Researcher: The target is a 3-hydroxyacyl-CoA dehydrogenase family protein from Serratia marcescens, possibly one domain of it.
Target sequence: MEQRPALPGLGPAVQINEAFTVSVTDGRTASQLAELTAADAFVVDVALNYADTAYLVAAHNRHASAANKALFLRLLHTAIPQVEFIKDSPALIVARVLSSLINESVIMVESGVCSREDIDVAAVAGVNYADGIFGLLDSLGEKNVRTTLSNLAQLLHAARYAPHYTLLHAAQPALTTTP
Starting binder: GKFSFESFEEKLERLTDDEDREEVAEELAEDGKDFMKANSDEFGVTPEQVDRLFKYNKYVILFFLMLYYRYLKELLR

The predicted pose of the binder on its target:
């Protein structure tokens, strides 16, 4: 069996006994999650394929214990060779970047700047990413992207992160635009 | 590093050239790296972590391609 379960994608937290939780970022900070759960919280960044990920950043609540940090790292190192803590900022790095990229791409398609196919071709041509931007959206999950963007907009007081309304209706196709 | 609209615009034009495409993508990755290092406090990372992020996460390069393309298009209208 070659396939192994990756860590959960953008989704629910996994509680490790009563010691701490681990979750993939949804845009909330680890400190916010620690308040909600009354336990140390560790938030990991997004990866498109955790089984193939060599490097991952994570964050912890402000006063996470040294023991819990060590246990968290031991757990992650069973699957990921290199894990580093960064500042506990909303959506960390990859989730923030990819969610923002998807949002900007949706804005460009909605405004008629380019077609969905044009954007996907640019992704393949520019960085050889065969799944394209809308493939990234499918991989991350529309609900997760929407939630991450909403949390970013709120926590950073920055409207540029606000999800385009077409992401609010994940089951509907993008609005038709005319060239 | 410094962002230059002239340099960025030139790189976008080169992406349509099969011979230049890979080289341009590497140049855009360096631009993205420089941008993130210059704004490391906002992202909460060290310059060394930026290097590792770009090494292992080519889709961050994609972010800069799309963000700056849209930004540039708005400025050139």
């Amino acid at each position: 069996m070659e396939q192994r379960p990756a860590l959960p994608g953008l989704g629910p937290a996994v509680q490790i006994n009563e010691a701490f939780t681990v979750s993939v970022t949804d845009g909330r900070t680890a400190s916010q999650l620690a308040e909600l759960t009354a336990a140390d919280a560790f938030v990991v960044d997004v990866a498109l394929n955790y089984a193939d990920t060599a490097y991952l950043v994570a964050a912890h609540n402000r006063h996470a214990s040294a023991a819990n940090k060590a246990l968290f790292l031991r757990l992650l190192h069973t699957a990921i060779p290199q894990v580093e803590f960064i500042k506990d900022s909303p959506a960390l790095i990859v989730a923030r970047v990819l969610s923002s990229l998807i949002n900007e791409s949706v804005i460009m398609v909605e405004s008629g700047v380019c077609s969905r196919e044009d954007i996907d071709v640019a992704a393949v041509a520019g960085v050889n990413y065969a799944d394209g931007i809308f493939g990234l959206l499918d991989s991350l999950g529309e609900k997760n992207v929407r939630t991450t963007l909403s949390n970013l907009a709120q926590l950073l007081h920055a409207a540029r992160y606000a999800p385009h309304y077409t992401l609010l209706h994940a089951a509907q196709p993008a609005l038709t635009t005319t060239p | 590093g410094k962002f230059s609209f002239e340099s960025f615009e030139e790189k976008l034009e080169r992406l349509t050239d099969d011979e230049d495409r890979e080289e341009v993508a590497e140049e855009l990755a360096e631009d993205g790296k420089d941008f993130m290092k210059a704004n490391s406090d906002e992202f909460g990372v060290t310059p060394e972590q930026v290097d590792r992020l770009f090494k292992y996460n080519k889709y961050v390069i994609l972010f800069f391609l799309m963000l700056y393309y849209r930004y540039l298009k708005e400025l050139l209208r």
Structures and outcomes here are all computed: each verdict reports how a structure prediction model sees the interface, not a lab measurement.

Researcher: Trial 1 puts Q49W + R52Y + F63L + R70L on the starting design. What do the old residues touch, and what follows?

Modeller: On the binder's third helix, Q49 hydrogen-bonds to the target's E84 and to the backbone of its F85, while R52 forms a salt bridge with E84 and lies on Y55. On the fourth helix, F63 covers target V97, and R70 pairs with E104. Together the replacements are expected to hurt badly, and the starting design stays the best. The model no longer places the binder with confidence, so there are no new contacts to read. Losing R52's positive charge opposite E84 may contribute.

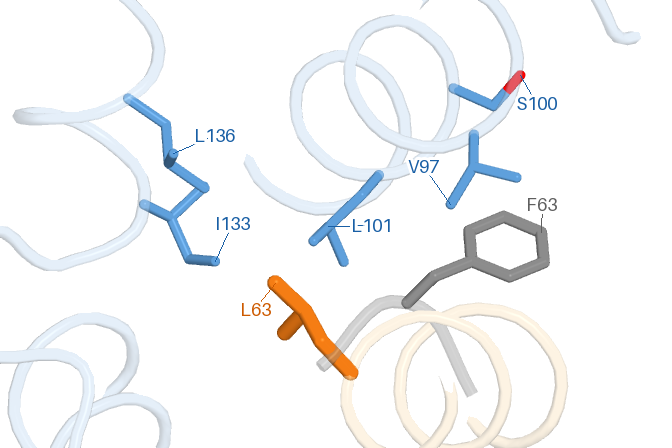
F63L in trial 1, laid onto the earlier design's pose, with the old side chain gray, the new one orange and target residues such as V97 and L101 blue. In every panel, a dashed line is a polar contact in that particular model; only those that persist from model to model count as bonds in the text.

Researcher: Trial 2 returns to the starting design with Y59W + V60N + F63L, all on the fourth helix. What is there beforehand?

Modeller: Y59 lies against the target's L48, V94 and L98, while V60 and F63 both cover V97. The trio comes out behind in the prediction, and the starting design remains the best so far. Again the binder's placement is uncertain. One plausible factor is V60N, which offers a polar side chain to a greasy valine, though the trial can't separate it from its partners.

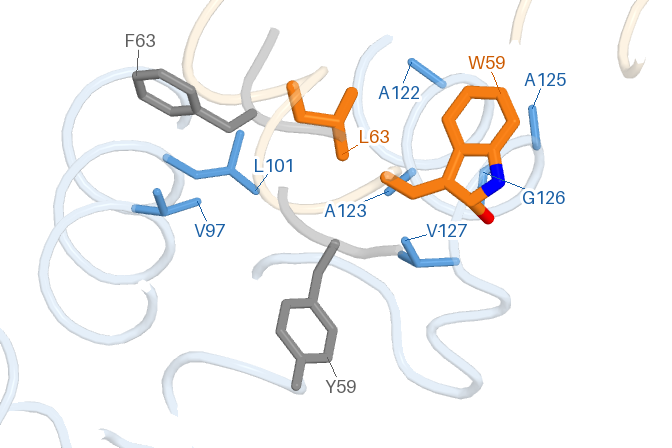
Y59W and F63L in trial 2, near target residues V97, L101, A125 and V127.

Researcher: Trial 3 is L15M + E42Q + L53A + Y69N, again on the starting design. Which of those positions matter to the interface?

Modeller: E42, on the second helix, makes salt bridges with the target's R96 and R160. L53, on the third, sits against Y55 and I93. L15 and Y69 only graze the target, at A125 and M108. The prediction is much weaker binding, so nothing is carried forward. No reliable docking emerges. E42Q gives up a negative charge facing two arginines, and L53A shrinks a greasy contact; either could matter.

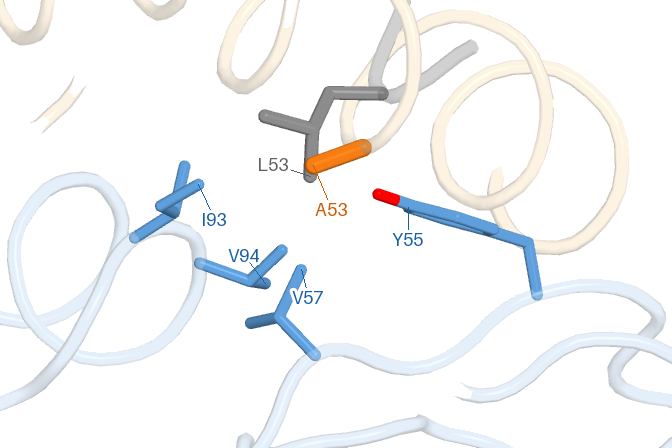
L53A in trial 3, beside target residues Y55, V57, I93 and V94.

Researcher: Trial 4 combines L15H + L53G + N57T on the same starting design. What does N57 add to the picture?

Modeller: N57 sits in the loop before the fourth helix, against the target's V94. L53 still covers Y55 and I93, and L15 lightly meets A125. This set is predicted to be highly damaging, and the best design so far is unchanged. The model can't settle on a binding position. L53G probably costs something, since glycine has no side chain to cover the target, but its share is unproven.

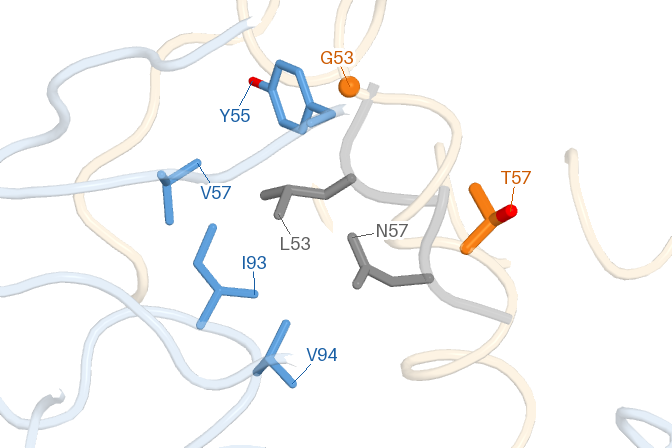
L53G and N57T in trial 4, beside target residues Y55, V57, I93 and V94.

Researcher: Trial 5 tests R21Q + Y56W + L62M on the starting design. What do these three touch?

Modeller: R21, on the second helix, rests on the target's A125. Y56, on the third, covers A54 and Y55, and L62, on the fourth, meets L101, A123 and V127. The set is predicted to be tolerated, with essentially no change, and the starting design is kept. W56 holds the same two contacts, perhaps because it is also a large aromatic. Q21 just brushes A125, and M62 only grazes G126. The binder shifts, with R52 now against E84 while Y59 leaves V94 and L98.

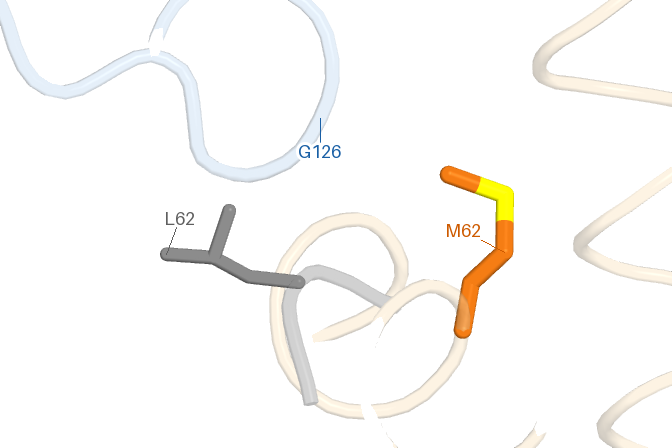
L62M in trial 5, with the old binder laid onto the new pose, near target residue G126.

Researcher: Trial 6 applies E42I + F43L + L53F + Y59R to the starting design. What is at stake?

Modeller: E42 has its salt bridges with target R96 and R160, and its neighbour F43 covers I93 and R96. L53 sits on Y55 and I93, and Y59 on L48, V94 and L98. Predicted binding is far weaker, so the starting design stands. The pose is unreliable. E42I swaps a charge for a greasy side chain beside two arginines, which may be part of the cost.

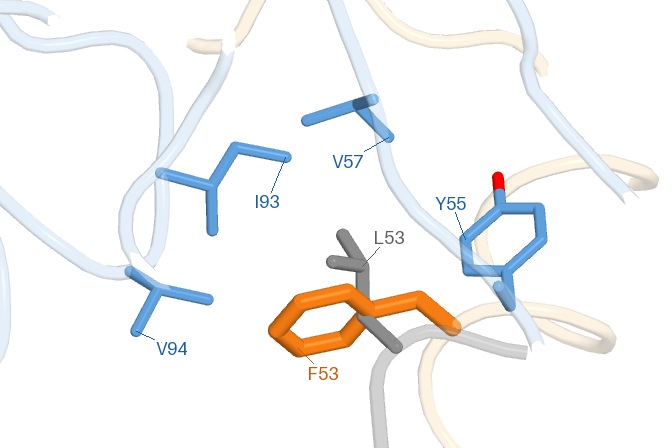
L53F in trial 6, beside target residues Y55, V57, I93 and V94.

Researcher: Trial 7 brings N57M + F63I + Y71W to the starting design. What are the old contacts?

Modeller: N57 touches the target's V94 and F63 touches V97, while Y71, on the fourth helix, has no steady contact. The set comes out ahead in the prediction and becomes the best design so far. M57 now covers both Y55 and V94, I63 reaches V97, L101 and A122, and W71 lies on R160. The shifted pose loses E42's salt bridge with R96. Added greasy contact is a likely reason, but the gain belongs to the set.

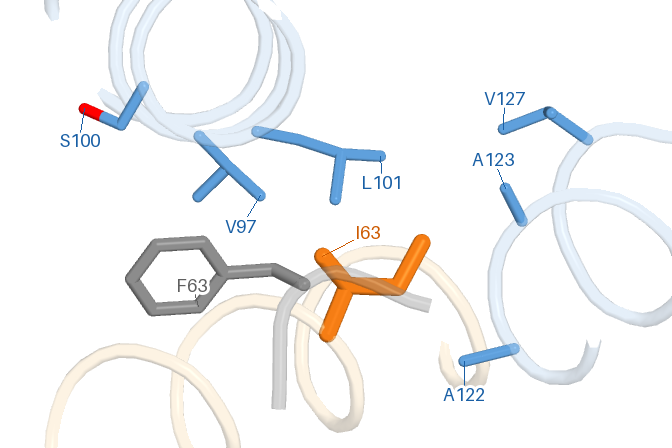
F63I in trial 7, among target residues V97, L101, A122 and V127.

Researcher: Trial 8 builds on that trial 7 design with V60T + M66I + L67Y. What do those positions do now?

Modeller: All three are on the fourth helix. V60 covers the target's V94 and V97, M66 sits against I119 and A122, and L67 meets S100 and E104. The replacements are expected to hurt a great deal, so the trial 7 design is kept. The binder loses its confident placement. V60T adds polarity where the target is greasy, a possible contributor.

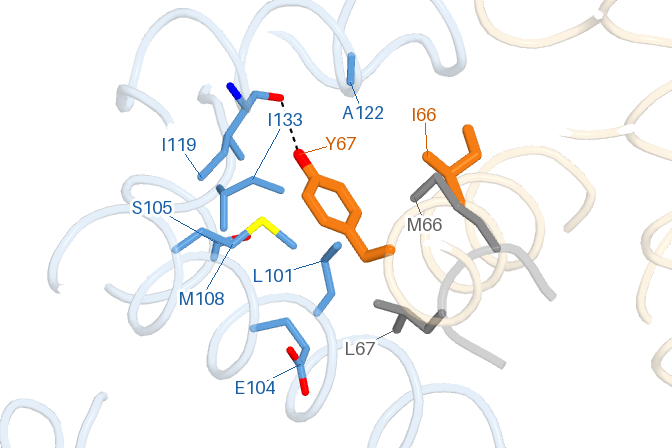
M66I and L67Y in trial 8, near target residues L101, E104, M108, I119 and A122.

Researcher: Trial 9 tries T16K + I63L + W71R on the trial 7 design. What do they replace?

Modeller: T16, on the first helix, brushes the target's E117 and V121. I63 covers V97, L101 and A122, and W71 rests on R160. Predicted binding is much weaker, and the trial 7 design stays. Here the pose is readable: K16 lies on V121, L63 keeps L101 but swaps V97 and A122 for V127, and R71 forms a salt bridge with E104. The contacts don't account for so large a drop.

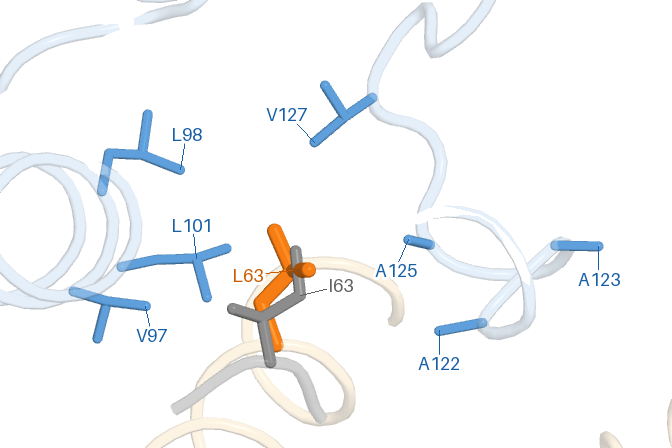
I63L in trial 9, among target residues V97, L98, L101, A122 and V127.

Researcher: Trial 10 places R21Q + F43K + F64L on the trial 7 design. How engaged are those residues?

Modeller: Not very. R21 brushes the target's A125, F43 has no steady contact in this pose, and F64, on the fourth helix, covers V97. Even so, the combination is predicted to be severely damaging, and the best design so far doesn't change. No trustworthy pose results. The old contacts are too slight to explain the size of the loss.

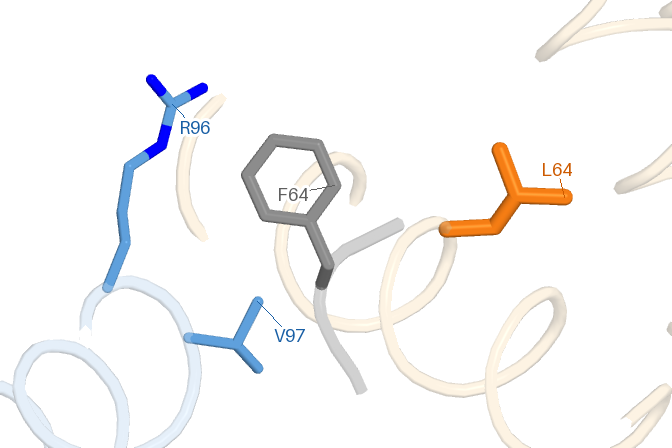
F64L in trial 10, laid onto the earlier design's pose, near target residues R96 and V97.

Researcher: Trial 11 has R21N + V45T + M57Y + R70P on the trial 7 design. What is there first?

Modeller: V45, in the loop after the second helix, covers the target's I86, and M57 spans Y55 and V94. R21 and R70 make only light contact. The set is expected to hurt, so the trial 7 design remains. T45 touches I86 and I93, and Y57 hydrogen-bonds to the backbone of Y55 while still on V94, but N21 and P70 have no steady contact. I63 also leaves V97. Proline's tendency to disrupt helices may matter at position 70.

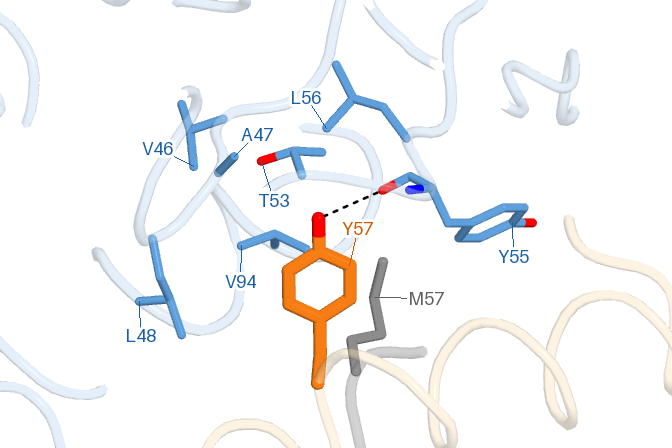
M57Y in trial 11, near target residues L48, Y55, L56 and V94.

Researcher: Trial 12 makes Y59G + V60L + I63F + R70L on the trial 7 design. What do the old side chains cover?

Modeller: Y59 lies on the target's A125 and G126, V60 on V94 and V97, and I63 on V97, L101 and A122. R70 makes light contact around M108. The prediction puts this set far behind, and it is dropped. The model finds no dependable placement. Y59G removes a large aromatic side chain, which may contribute.

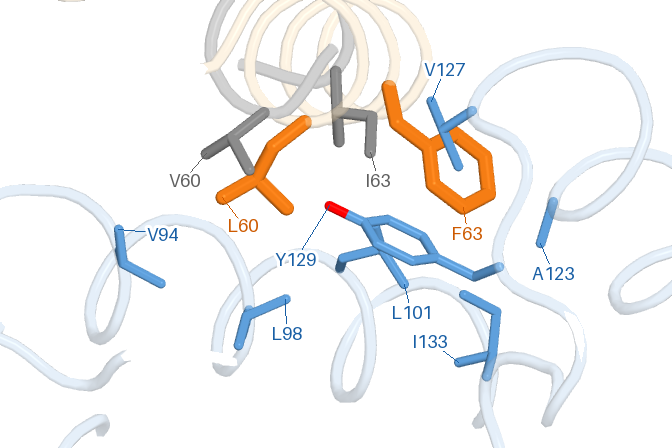
V60L and I63F in trial 12, among target residues V94, L98, L101 and V127.

Researcher: Trial 13 sets V60I + L62I + E74R on the trial 7 design. Where do they start?

Modeller: V60 covers the target's V94 and V97. L62 and E74, also on the fourth helix, have no steady contact. Predicted binding is stronger, and this becomes the best design so far. I60 adds L98 to its valines, R74 forms a salt bridge with E104, and I62 still touches nothing steadily. E42 regains its salt bridge with R160 as the pose shifts. Reversing the charge opposite E104 is a likely help, though the trial doesn't isolate it.

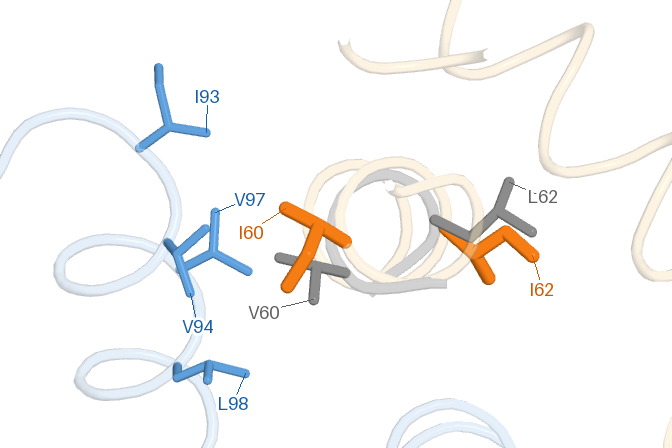
V60I and L62I in trial 13, near target residues I93, V94, V97 and L98.

Researcher: Trial 14 adds T16K + A25K + F64L + R70L to the trial 13 design. What would be given up?

Modeller: R70 has a salt bridge with the target's E104 and lies on M108. F64 brushes V97, while T16 and A25, on the first and second helices, have no steady contact. The set is predicted to be advantageous and becomes the best design so far. K16 forms a salt bridge with D118, and K25 hydrogen-bonds to the backbone of A125. L70 keeps its contact with E104 and M108 without the salt bridge; L64 still brushes V97. The new lysine contacts plausibly outweigh that loss.

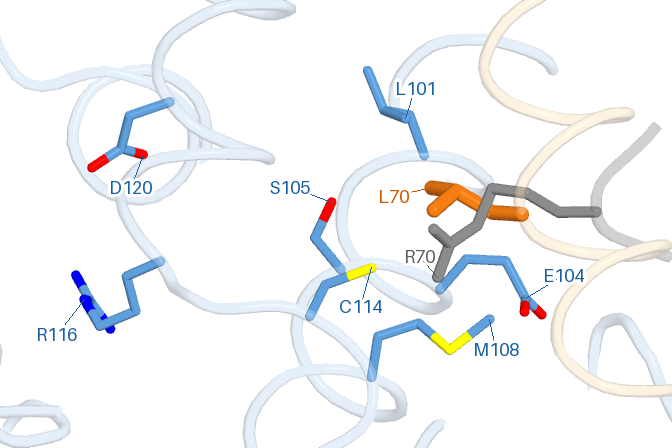
R70L in trial 14, near target residues L101, E104, M108 and C114.

Researcher: Trial 15 takes the trial 14 design and makes K25I + Y59I + W71R. What do those residues hold?

Modeller: K25 has its hydrogen bond to the target's A125 backbone, Y59 covers L48, G126 and V127, and W71 hydrogen-bonds to E104 while lying on R160 and Y161. The trio comes out behind, so the trial 14 design stays. I25 only brushes A125, and I59 loses L48. R71 gains a salt bridge with E104 but sits close to R160, where like charges probably repel.

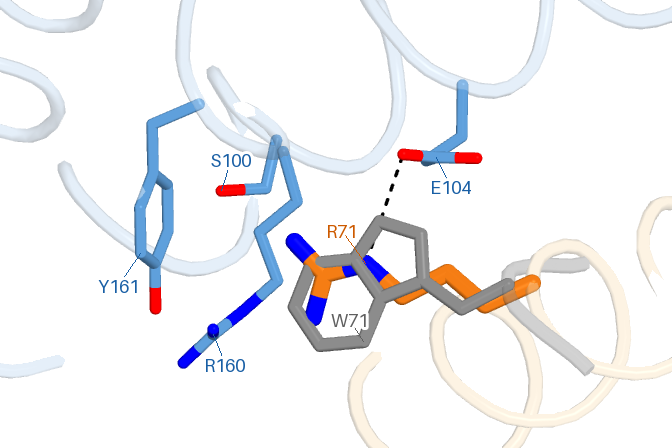
W71R in trial 15, near target residues S100, E104, R160 and Y161.

Researcher: Trial 16 tests F43H + R52Y + L53M + L67Y on the trial 14 design. What are the contacts beforehand?

Modeller: R52 has its salt bridge with the target's E84, L53 covers Y55, and L67 meets S100 and E104. F43 makes only light contact. Predicted binding is weaker, and the trial 14 design is kept. Y67 gains a hydrogen bond to R160, and M53 adds I93, but Y52 merely brushes Y55 and E84. The lost charge pairing at E84 is a reasonable suspect.

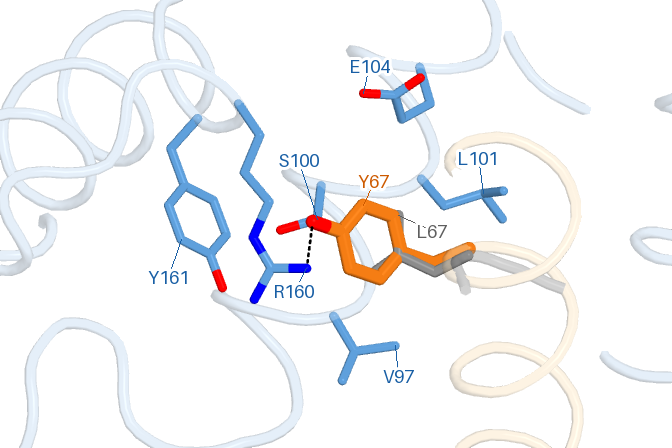
L67Y in trial 16, among target residues S100, L101, E104, R160 and Y161.

Researcher: Trial 17 puts E42D + F43L + Q49N + L67F on the trial 14 design. What do the first and third of these do?

Modeller: E42 forms salt bridges with the target's R96 and R160, plus a hydrogen bond from its own backbone to R96. Q49 hydrogen-bonds to E84 and to the backbone of F85. F43 touches lightly, and L67 covers S100 and E104. The set is predicted to be very damaging, and the best design so far holds. The pose is no longer dependable. D42 and N49 keep the chemistry but are shorter, so they may not reach.

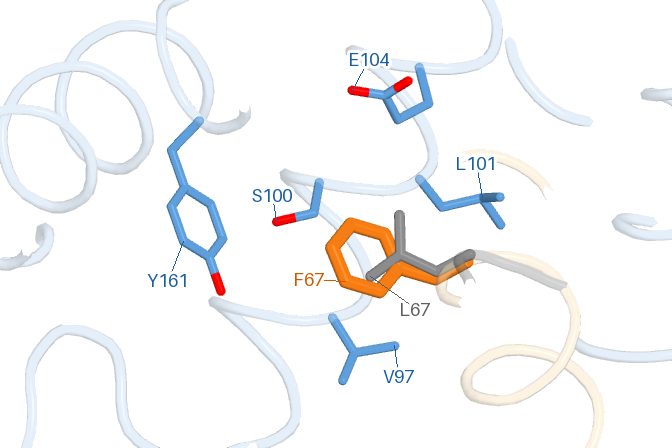
L67F in trial 17, laid onto the earlier design's pose, near target residues S100, L101, E104 and Y161.

Researcher: Trial 18 has L15I + I60L + R77Y on the trial 14 design. What do they touch?

Modeller: L15 covers the target's A125, I60 covers V94, V97 and L98, and R77, at the tail, lies on V113. The set is predicted to be tolerated, with no real difference, so the trial 14 design is retained. L60 and Y77 keep their predecessors' contacts, while I15 only brushes A125. Similar size and greasiness probably make I60L a mild exchange.

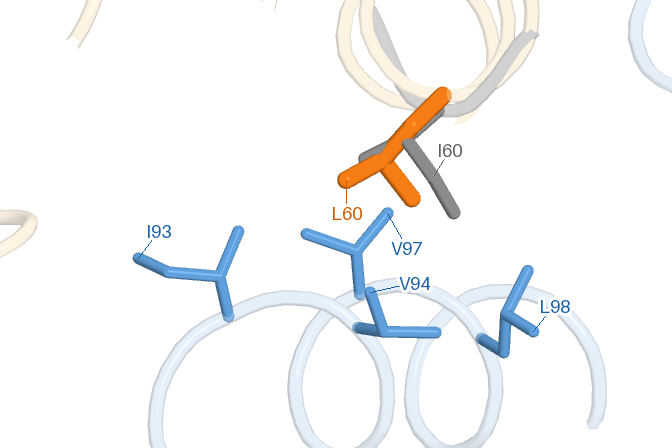
I60L in trial 18, near target residues I93, V94, V97 and L98.

Researcher: Which design is the overall best, then?

Modeller: The trial 14 design, which carries the replacements of trials 7, 13 and 14. It is predicted to bind far better than the start, with a confident interface.
Final design: GKFSFESFEEKLERLKDDEDREEVKEELAEDGKDFMKANSDEFGVTPEQVDRLFKYMKYIIIILLMLYYLWLKRLLR

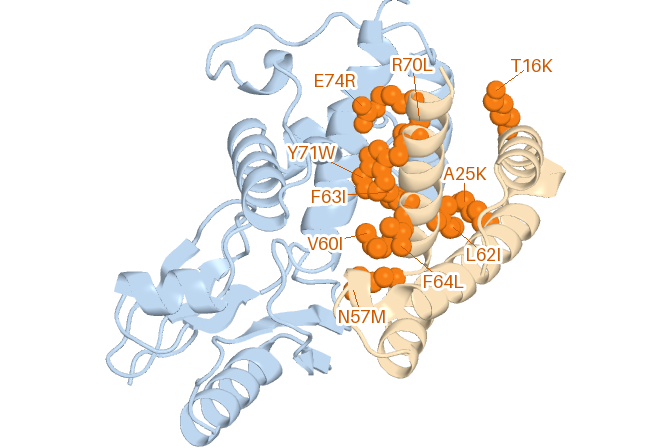
The whole final complex, with the target pale blue, the binder pale orange and side chains that differ from the start shown as orange spheres.

Researcher: What does this target want from a binder?

Modeller: The predictions favor a greasy core on the fourth helix. Positions 60 and 63 face the target's V94, V97 and L101. Isoleucine appears at both in the best design, leucine looks acceptable at 60, and polar replacements at 60 appear only in losing sets. Position 59 favors a tyrosine, and 57 a methionine.

Around that core, charge should match. E42 faces R96 and R160, R52 faces E84, K16 faces D118 and R74 faces E104. Q49 suits E84 and the F85 backbone, and K25 the A125 backbone. Every replacement tried at 42, 49 or 52 falls in a losing set, though always with company. Tryptophan at 71 looks better than arginine, which sits near R160.

What to avoid is trimming L53, placing polar groups against the valines, or judging a replacement by its contact alone: R70L sits in both losing and winning sets, and L67Y loses despite a new hydrogen bond. Because replacements came in groups, these remain leanings, not isolated effects.